Researcher: The target is nitrate reductase from a Rhodospirillaceae bacterium, possibly a single domain of it: MFSNPKKQNADHTNRVKALVRDIWGIDEGVVIMVSELKCYEDGCPELETVVVLMDEGAQPKTIKINKCLSEIDVKTISSHCPA

The starting minibinder is: SEEERAQRELLRTLRRRARRLRRAIKSGDKARVRREVRRALRALKLLNVDVDEDAPSASAKTMLEALRTQIRLLSSPGYRDIDIAEEYREIAAQ

Co-folded model of the target and the binder:
Amino acid sequence: MFSNPKKQNADHTNRVKALVRDIWGIDEGVVIMVSELKCYEDGCPELETVVVLMDEGAQPKTIKINKCLSEIDVKTISSHCPA
Amino acid sequence: SEEERAQRELLRTLRRRARRLRRAIKSGDKARVRREVRRALRALKLLNVDVDEDAPSASAKTMLEALRTQIRLLSSPGYRDIDIAEEYREIAAQ
């Protein structure tokens, strides 16, 4: 019980999801998916956050953020708003 | 390596979940769809992927799209799930 990375990540994904919905003004009917992945490619940060917007009948929209979940704040989300 | 092998096995599992969910949707069997949606959600939760399952538009097709999206992300060269070895170790311990 000393480390619970799954709970810490779950808390962060919930926070990021809430920020995305609020700041980007995402309609209630759109499903938001948040994940954090390790990136090993040259020029990639070690961890990236991926936000996916899924609206029925549309192609999923994927937004990659070059920050780990814990580093994401209001400014980060504001600066990555999709068109 | 051990991480690469675990990643391949994870992808095989996710692809199987996606195939079974797609077939369940095509079948029109509501009980079968419910079972495969629960299995998809369990798989995504094991990966710490947060999908807003309570959204008004959430559906079996939404879960299938979530699985397909995660498969695409993890299939990209140089990308891996953060805790893949620990997650499989926890499952194997059960």

Modeller: All structures and binding effects here come from computation rather than measurement.

Researcher: Is the binder stronger or weaker with aspartate 52 to isoleucine, alanine 58 to aspartate and tyrosine 79 to glutamine?

Modeller: Much weaker, in prediction, with no reliable pose. Among these loop residues, Asp52 made a salt bridge with target Arg21, Ala58 grazed target Val31, and Tyr79 lay against target Leu37, Cys39 and Glu48. Isoleucine cannot keep that salt bridge, but the three effects are inseparable.

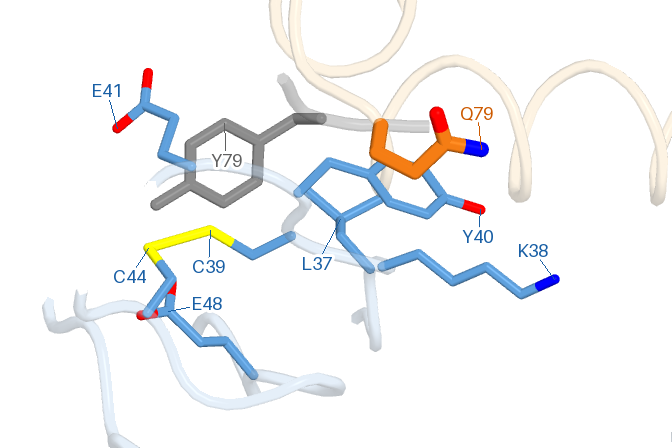
Tyrosine 79 to glutamine, overlaid on the earlier pose, with the old side chain gray, the new orange, and target residues including Leu37 and Glu48 blue. In every panel, a dashed line is a polar contact in that particular model; a bond that most other predictions lack is treated as absent in the text.

Researcher: Does aspartate 50 to proline make a better or worse binder?

Modeller: A far worse one, as modelled, with no convincing complex. Binder Asp50 paired its charge with target Lys17 and its backbone with target Val34. Proline removes the charge and restricts the backbone, and either could matter.

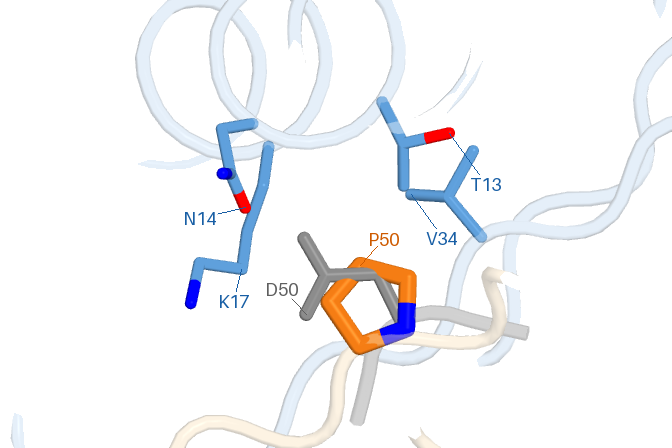
Aspartate 50 to proline, with target Thr13, Lys17 and Val34.

Researcher: If we make alanine 55 to valine, tyrosine 79 to histidine and arginine 80 to glutamine, do we lose affinity?

Modeller: Yes, predicted affinity falls sharply and the pose becomes uncertain. Binder Ala55 only brushed the target near Val31, Tyr79 hydrogen-bonded to target Glu48, and Arg80 bonded backbone to backbone with target Lys38. No single culprit can be identified.

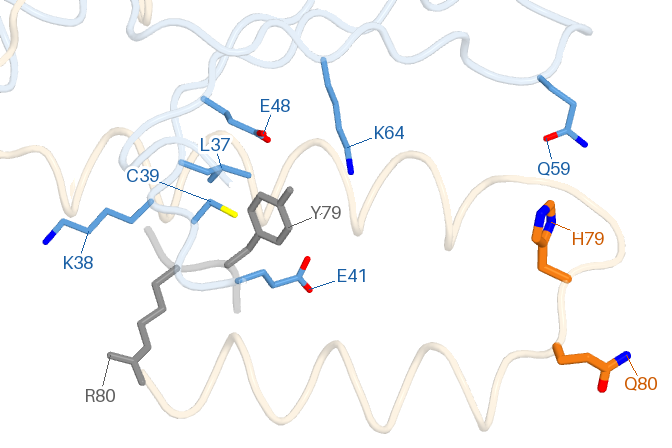
Tyrosine 79 to histidine and arginine 80 to glutamine, overlaid on the earlier pose, with target Leu37, Lys38 and Glu48.

Researcher: Do asparagine 48 to serine, aspartate 52 to histidine and glutamate 65 to aspartate disrupt association?

Modeller: Yes, predicted association is badly disrupted, leaving no dependable pose. Binder Asn48 touched target Asn9, and Glu65, on helix 3, rested on target Met54 and Pro60. Both side chains shorten, while position 52 again loses its negative charge, a plausible but unisolated cause.

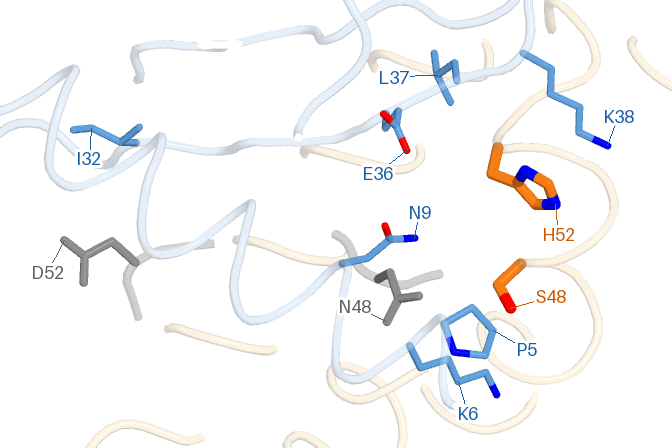
Aspartate 52 to histidine and asparagine 48 to serine, overlaid on the earlier pose, with target Asn9 and Ile32.

Researcher: Do leucine 46 to tryptophan, aspartate 50 to leucine and threonine 69 to methionine strengthen binding?

Modeller: No, computed binding gets much weaker, without a credible pose. Binder Leu46, on helix 2, hardly reached target Lys6, while Thr69, on helix 3, met target Met33 and Val52. Added bulk could contribute, as could losing Asp50's salt bridge to target Lys17.

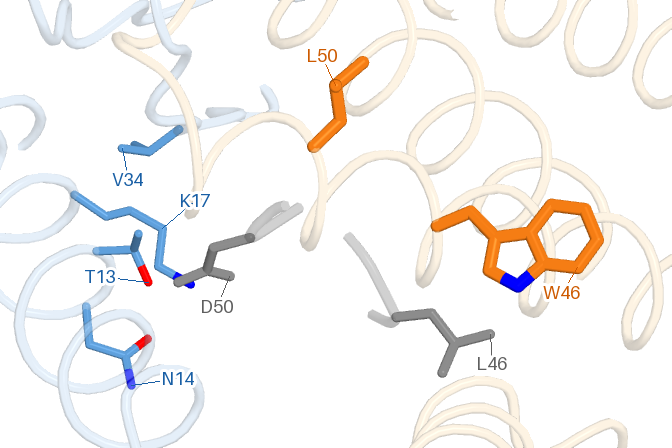
Aspartate 50 to leucine and leucine 46 to tryptophan, overlaid on the earlier pose, with target Thr13, Lys17 and Val34.

Researcher: Describe how the alanine 58 to phenylalanine variant binds compared with the starting design.

Modeller: It is predicted to bind more tightly and becomes the best design so far. The ring sits against target Val31, which alanine scarcely reached, probably burying more hydrophobic surface. Binder Ala55 also settles onto that valine, though Thr69 loses contact with target Met33.

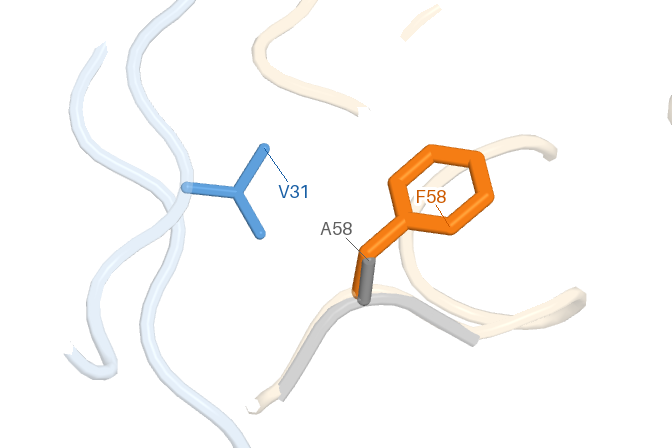
Alanine 58 to phenylalanine, with target Val31.

Researcher: Is the glycine 78 to serine variant stronger or weaker than that?

Modeller: Neither; predicted binding is equivalent, so Gly78 stays. Serine keeps this loop's backbone hydrogen bond with target Tyr40 and adds contact with target Glu41, apparently to little benefit.

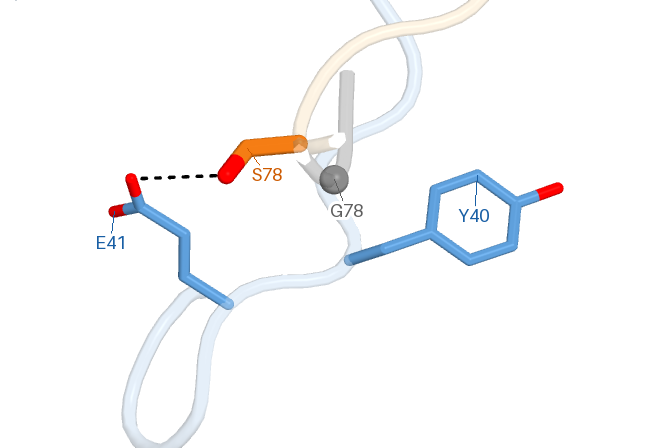
Glycine 78 to serine, with target Tyr40 and Glu41.

Researcher: Does asparagine 48 to phenylalanine give a better or worse binder?

Modeller: A much worse one, in prediction, with no trustworthy pose. Binder Asn48 lay against target Asn9, and a large nonpolar ring may fit poorly beside that polar helix residue.

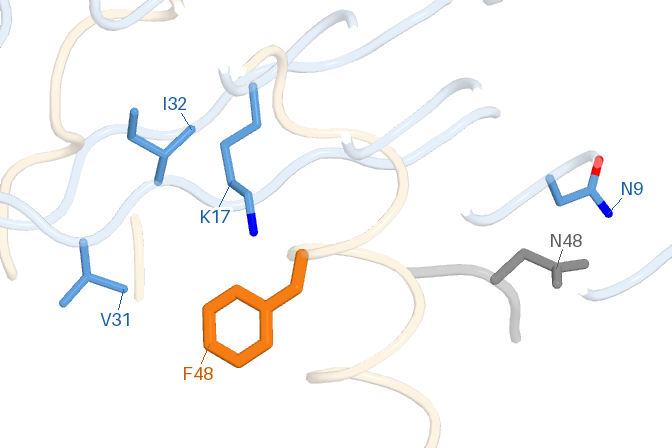
Asparagine 48 to phenylalanine, overlaid on the earlier pose, with target Asn9 and Lys17.

Researcher: Do we lose affinity with isoleucine 82 to leucine?

Modeller: No, predicted affinity holds, and the substitution is not adopted. This loop position still touches target Glu36 and trades target Leu47 for Lys38, seemingly an even exchange between similar side chains.

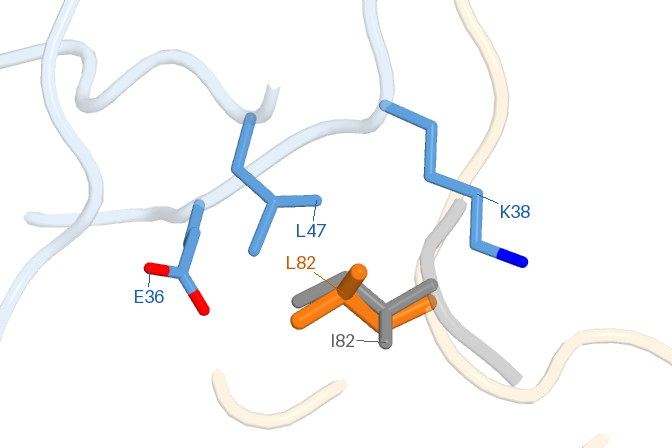
Isoleucine 82 to leucine, with target Glu36, Lys38 and Leu47.

Researcher: Does arginine 80 to methionine disrupt association?

Modeller: No, modelled association is essentially unaffected, and Arg80 stays. Methionine preserves the backbone bond to target Lys38 and the contact with target Tyr40, suggesting the positive charge is dispensable.

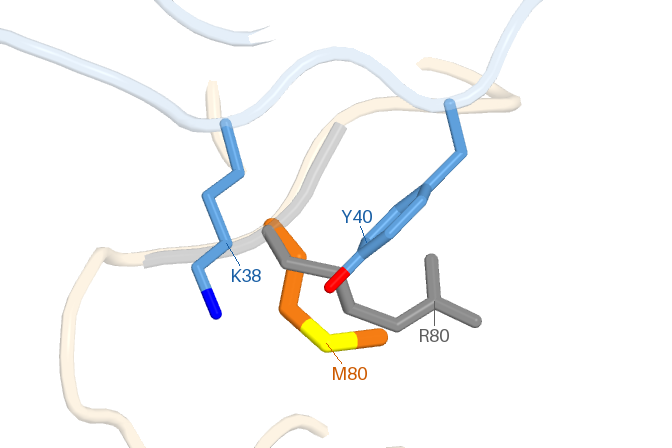
Arginine 80 to methionine, with target Lys38 and Tyr40.

Researcher: Does tyrosine 79 to glutamine alone strengthen binding?

Modeller: No, predicted binding stays about the same, so Tyr79 remains. Glutamine gives up the ring's packing against target Leu37, Cys39 and Glu48 but still hydrogen-bonds to Glu48. The first variant's collapse may therefore stem from its other substitutions, although that design lacked Phe58.

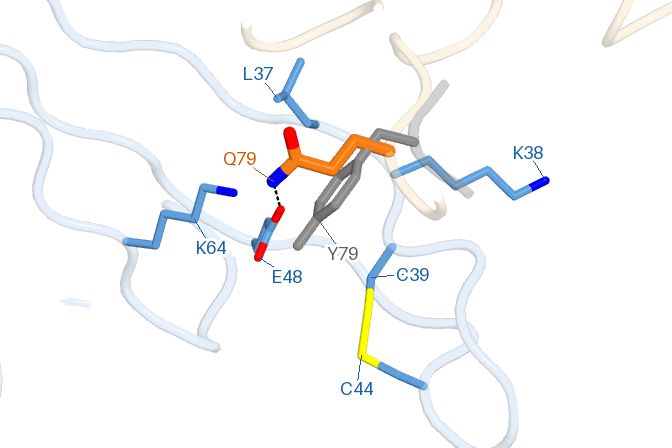
Tyrosine 79 to glutamine, with target Leu37, Cys39 and Glu48.

Researcher: How does valine 49 to tyrosine compare with the best design so far?

Modeller: It is expected to bind far more weakly. Binder Val49 lay against Met33 and Ser35 on a target strand, and tyrosine keeps only Ser35. Binder Gln70 also leaves target Met33, while Ala66 and Thr69 move onto it. The ring seems too bulky for the original fit.

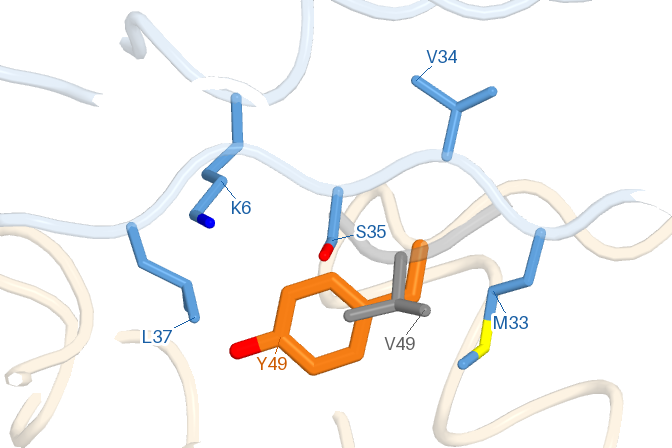
Valine 49 to tyrosine, with target Met33, Val34 and Ser35.

Researcher: Is phenylalanine 58 to isoleucine stronger or weaker?

Modeller: Weaker, in prediction, so Phe58 stays. Like alanine, isoleucine only skims target Val31, and binder Ala55 and Pro56 lose their neighbouring contacts. Hydrophobicity alone seems insufficient without the ring's reach.

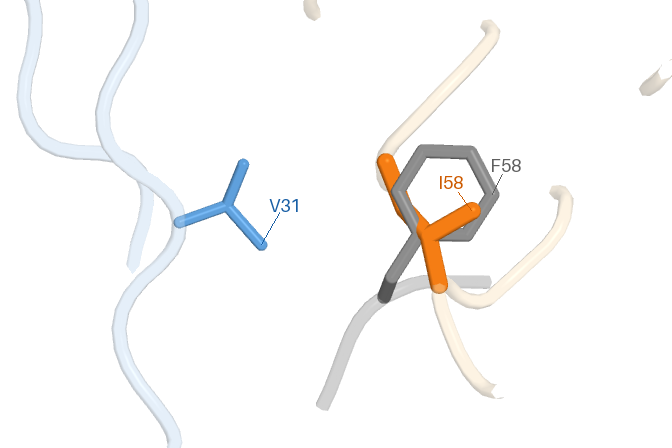
Phenylalanine 58 to isoleucine, with target Val31.

Researcher: Does serine 57 to glycine make a better or worse binder?

Modeller: A better one, as computed, and it becomes the best design so far. Binder Ser57 hydrogen-bonded to the backbone of target Gly29, whereas glycine makes that link through its own backbone. Its flexibility may let the two loops meet more comfortably.

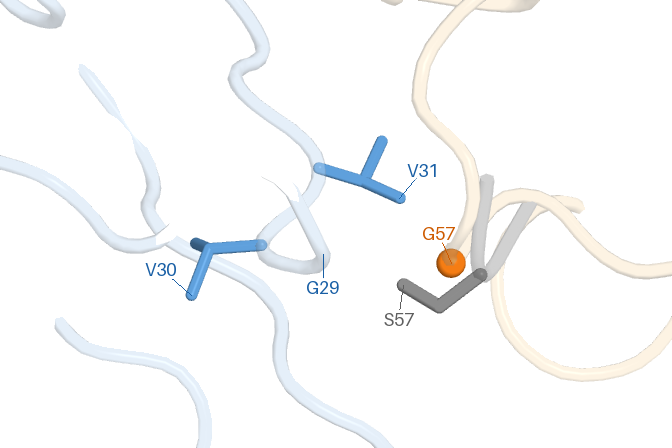
Serine 57 to glycine, with target Gly29, Val30 and Val31.

Researcher: If we make threonine 62 to isoleucine, glutamate 65 to methionine and glycine 78 to isoleucine, do we lose affinity?

Modeller: No, we gain predicted affinity, and all three carry forward. On helix 3, Thr62 touched only target Val31, while isoleucine also reaches target Met54, Asp55 and Glu56. Binder Met65 keeps glutamate's contacts with target Met54 and Pro60, but without a charge. Binder Ile78 retains the backbone bond to target Tyr40 and adds contact with target Glu41. Better hydrophobic coverage is a plausible reason, though no substitution can take individual credit.

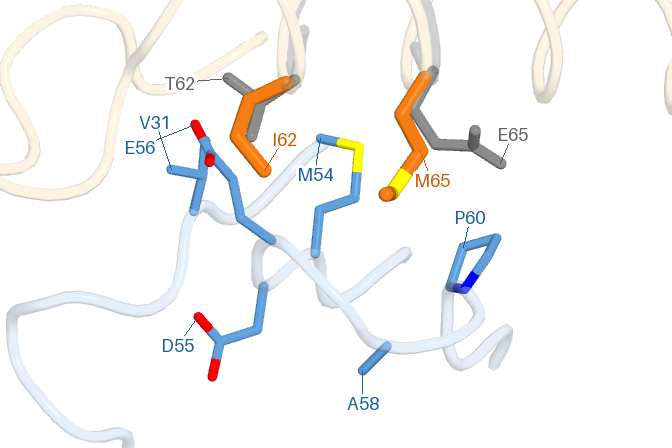
Threonine 62 to isoleucine and glutamate 65 to methionine, with target Val31, Met54, Glu56 and Pro60.

Researcher: Does isoleucine 82 to valine disrupt association?

Modeller: No, predicted association barely changes, and Ile82 stays. The shorter side chain keeps target Glu36 and Leu37 but loses Leu47, a contact that again looks expendable.

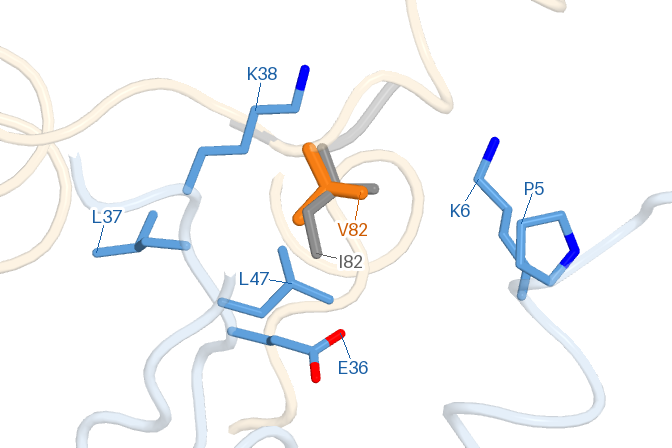
Isoleucine 82 to valine, with target Glu36, Leu37 and Leu47.

Researcher: Which design is best overall?

Modeller: The one with Gly57, Phe58, Ile62, Met65 and Ile78, which has a confidently modelled interface and is predicted to bind far better than the start: SEEERAQRELLRTLRRRARRLRRAIKSGDKARVRREVRRALRALKLLNVDVDEDAPGFSAKIMLMALRTQIRLLSSPIYRDIDIAEEYREIAAQ

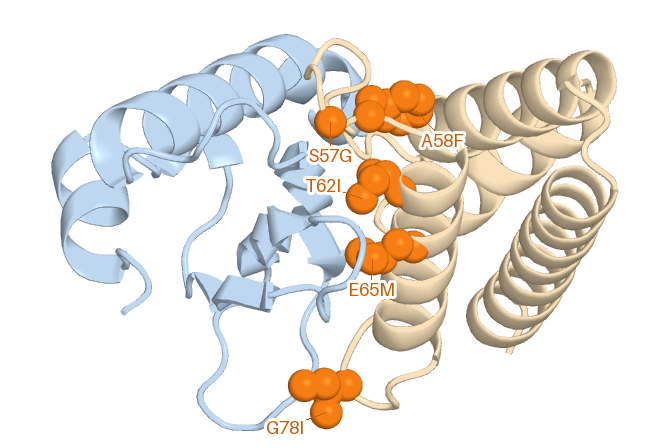
The final complex, with the target pale blue, the binder pale orange and changed side chains as orange spheres.

Researcher: What does this target want from a binder?

Modeller: The predictions favor a loop whose backbone pairs with target Ile32 and Val34, with binder aspartates 50 and 52 facing target Lys17 and Arg21. Every variant replacing either aspartate fares badly, though only proline 50 is tested alone. They also favor compact side chains at binder positions 48 and 49, where aromatic rings are costly.

Near target Gly29 and Val31, they favor glycine at binder position 57 and phenylalanine at 58, rather than alanine or isoleucine. As a group, nonpolar residues at binder positions 62, 65 and 78 are favored too, the first two covering target Met54.

Binder positions 78 to 82 are more forgiving. The tolerated variants keep the backbone bonds to target Lys38 and Tyr40, a hydrogen bond from position 79 to target Glu48, and an aliphatic side chain at 82.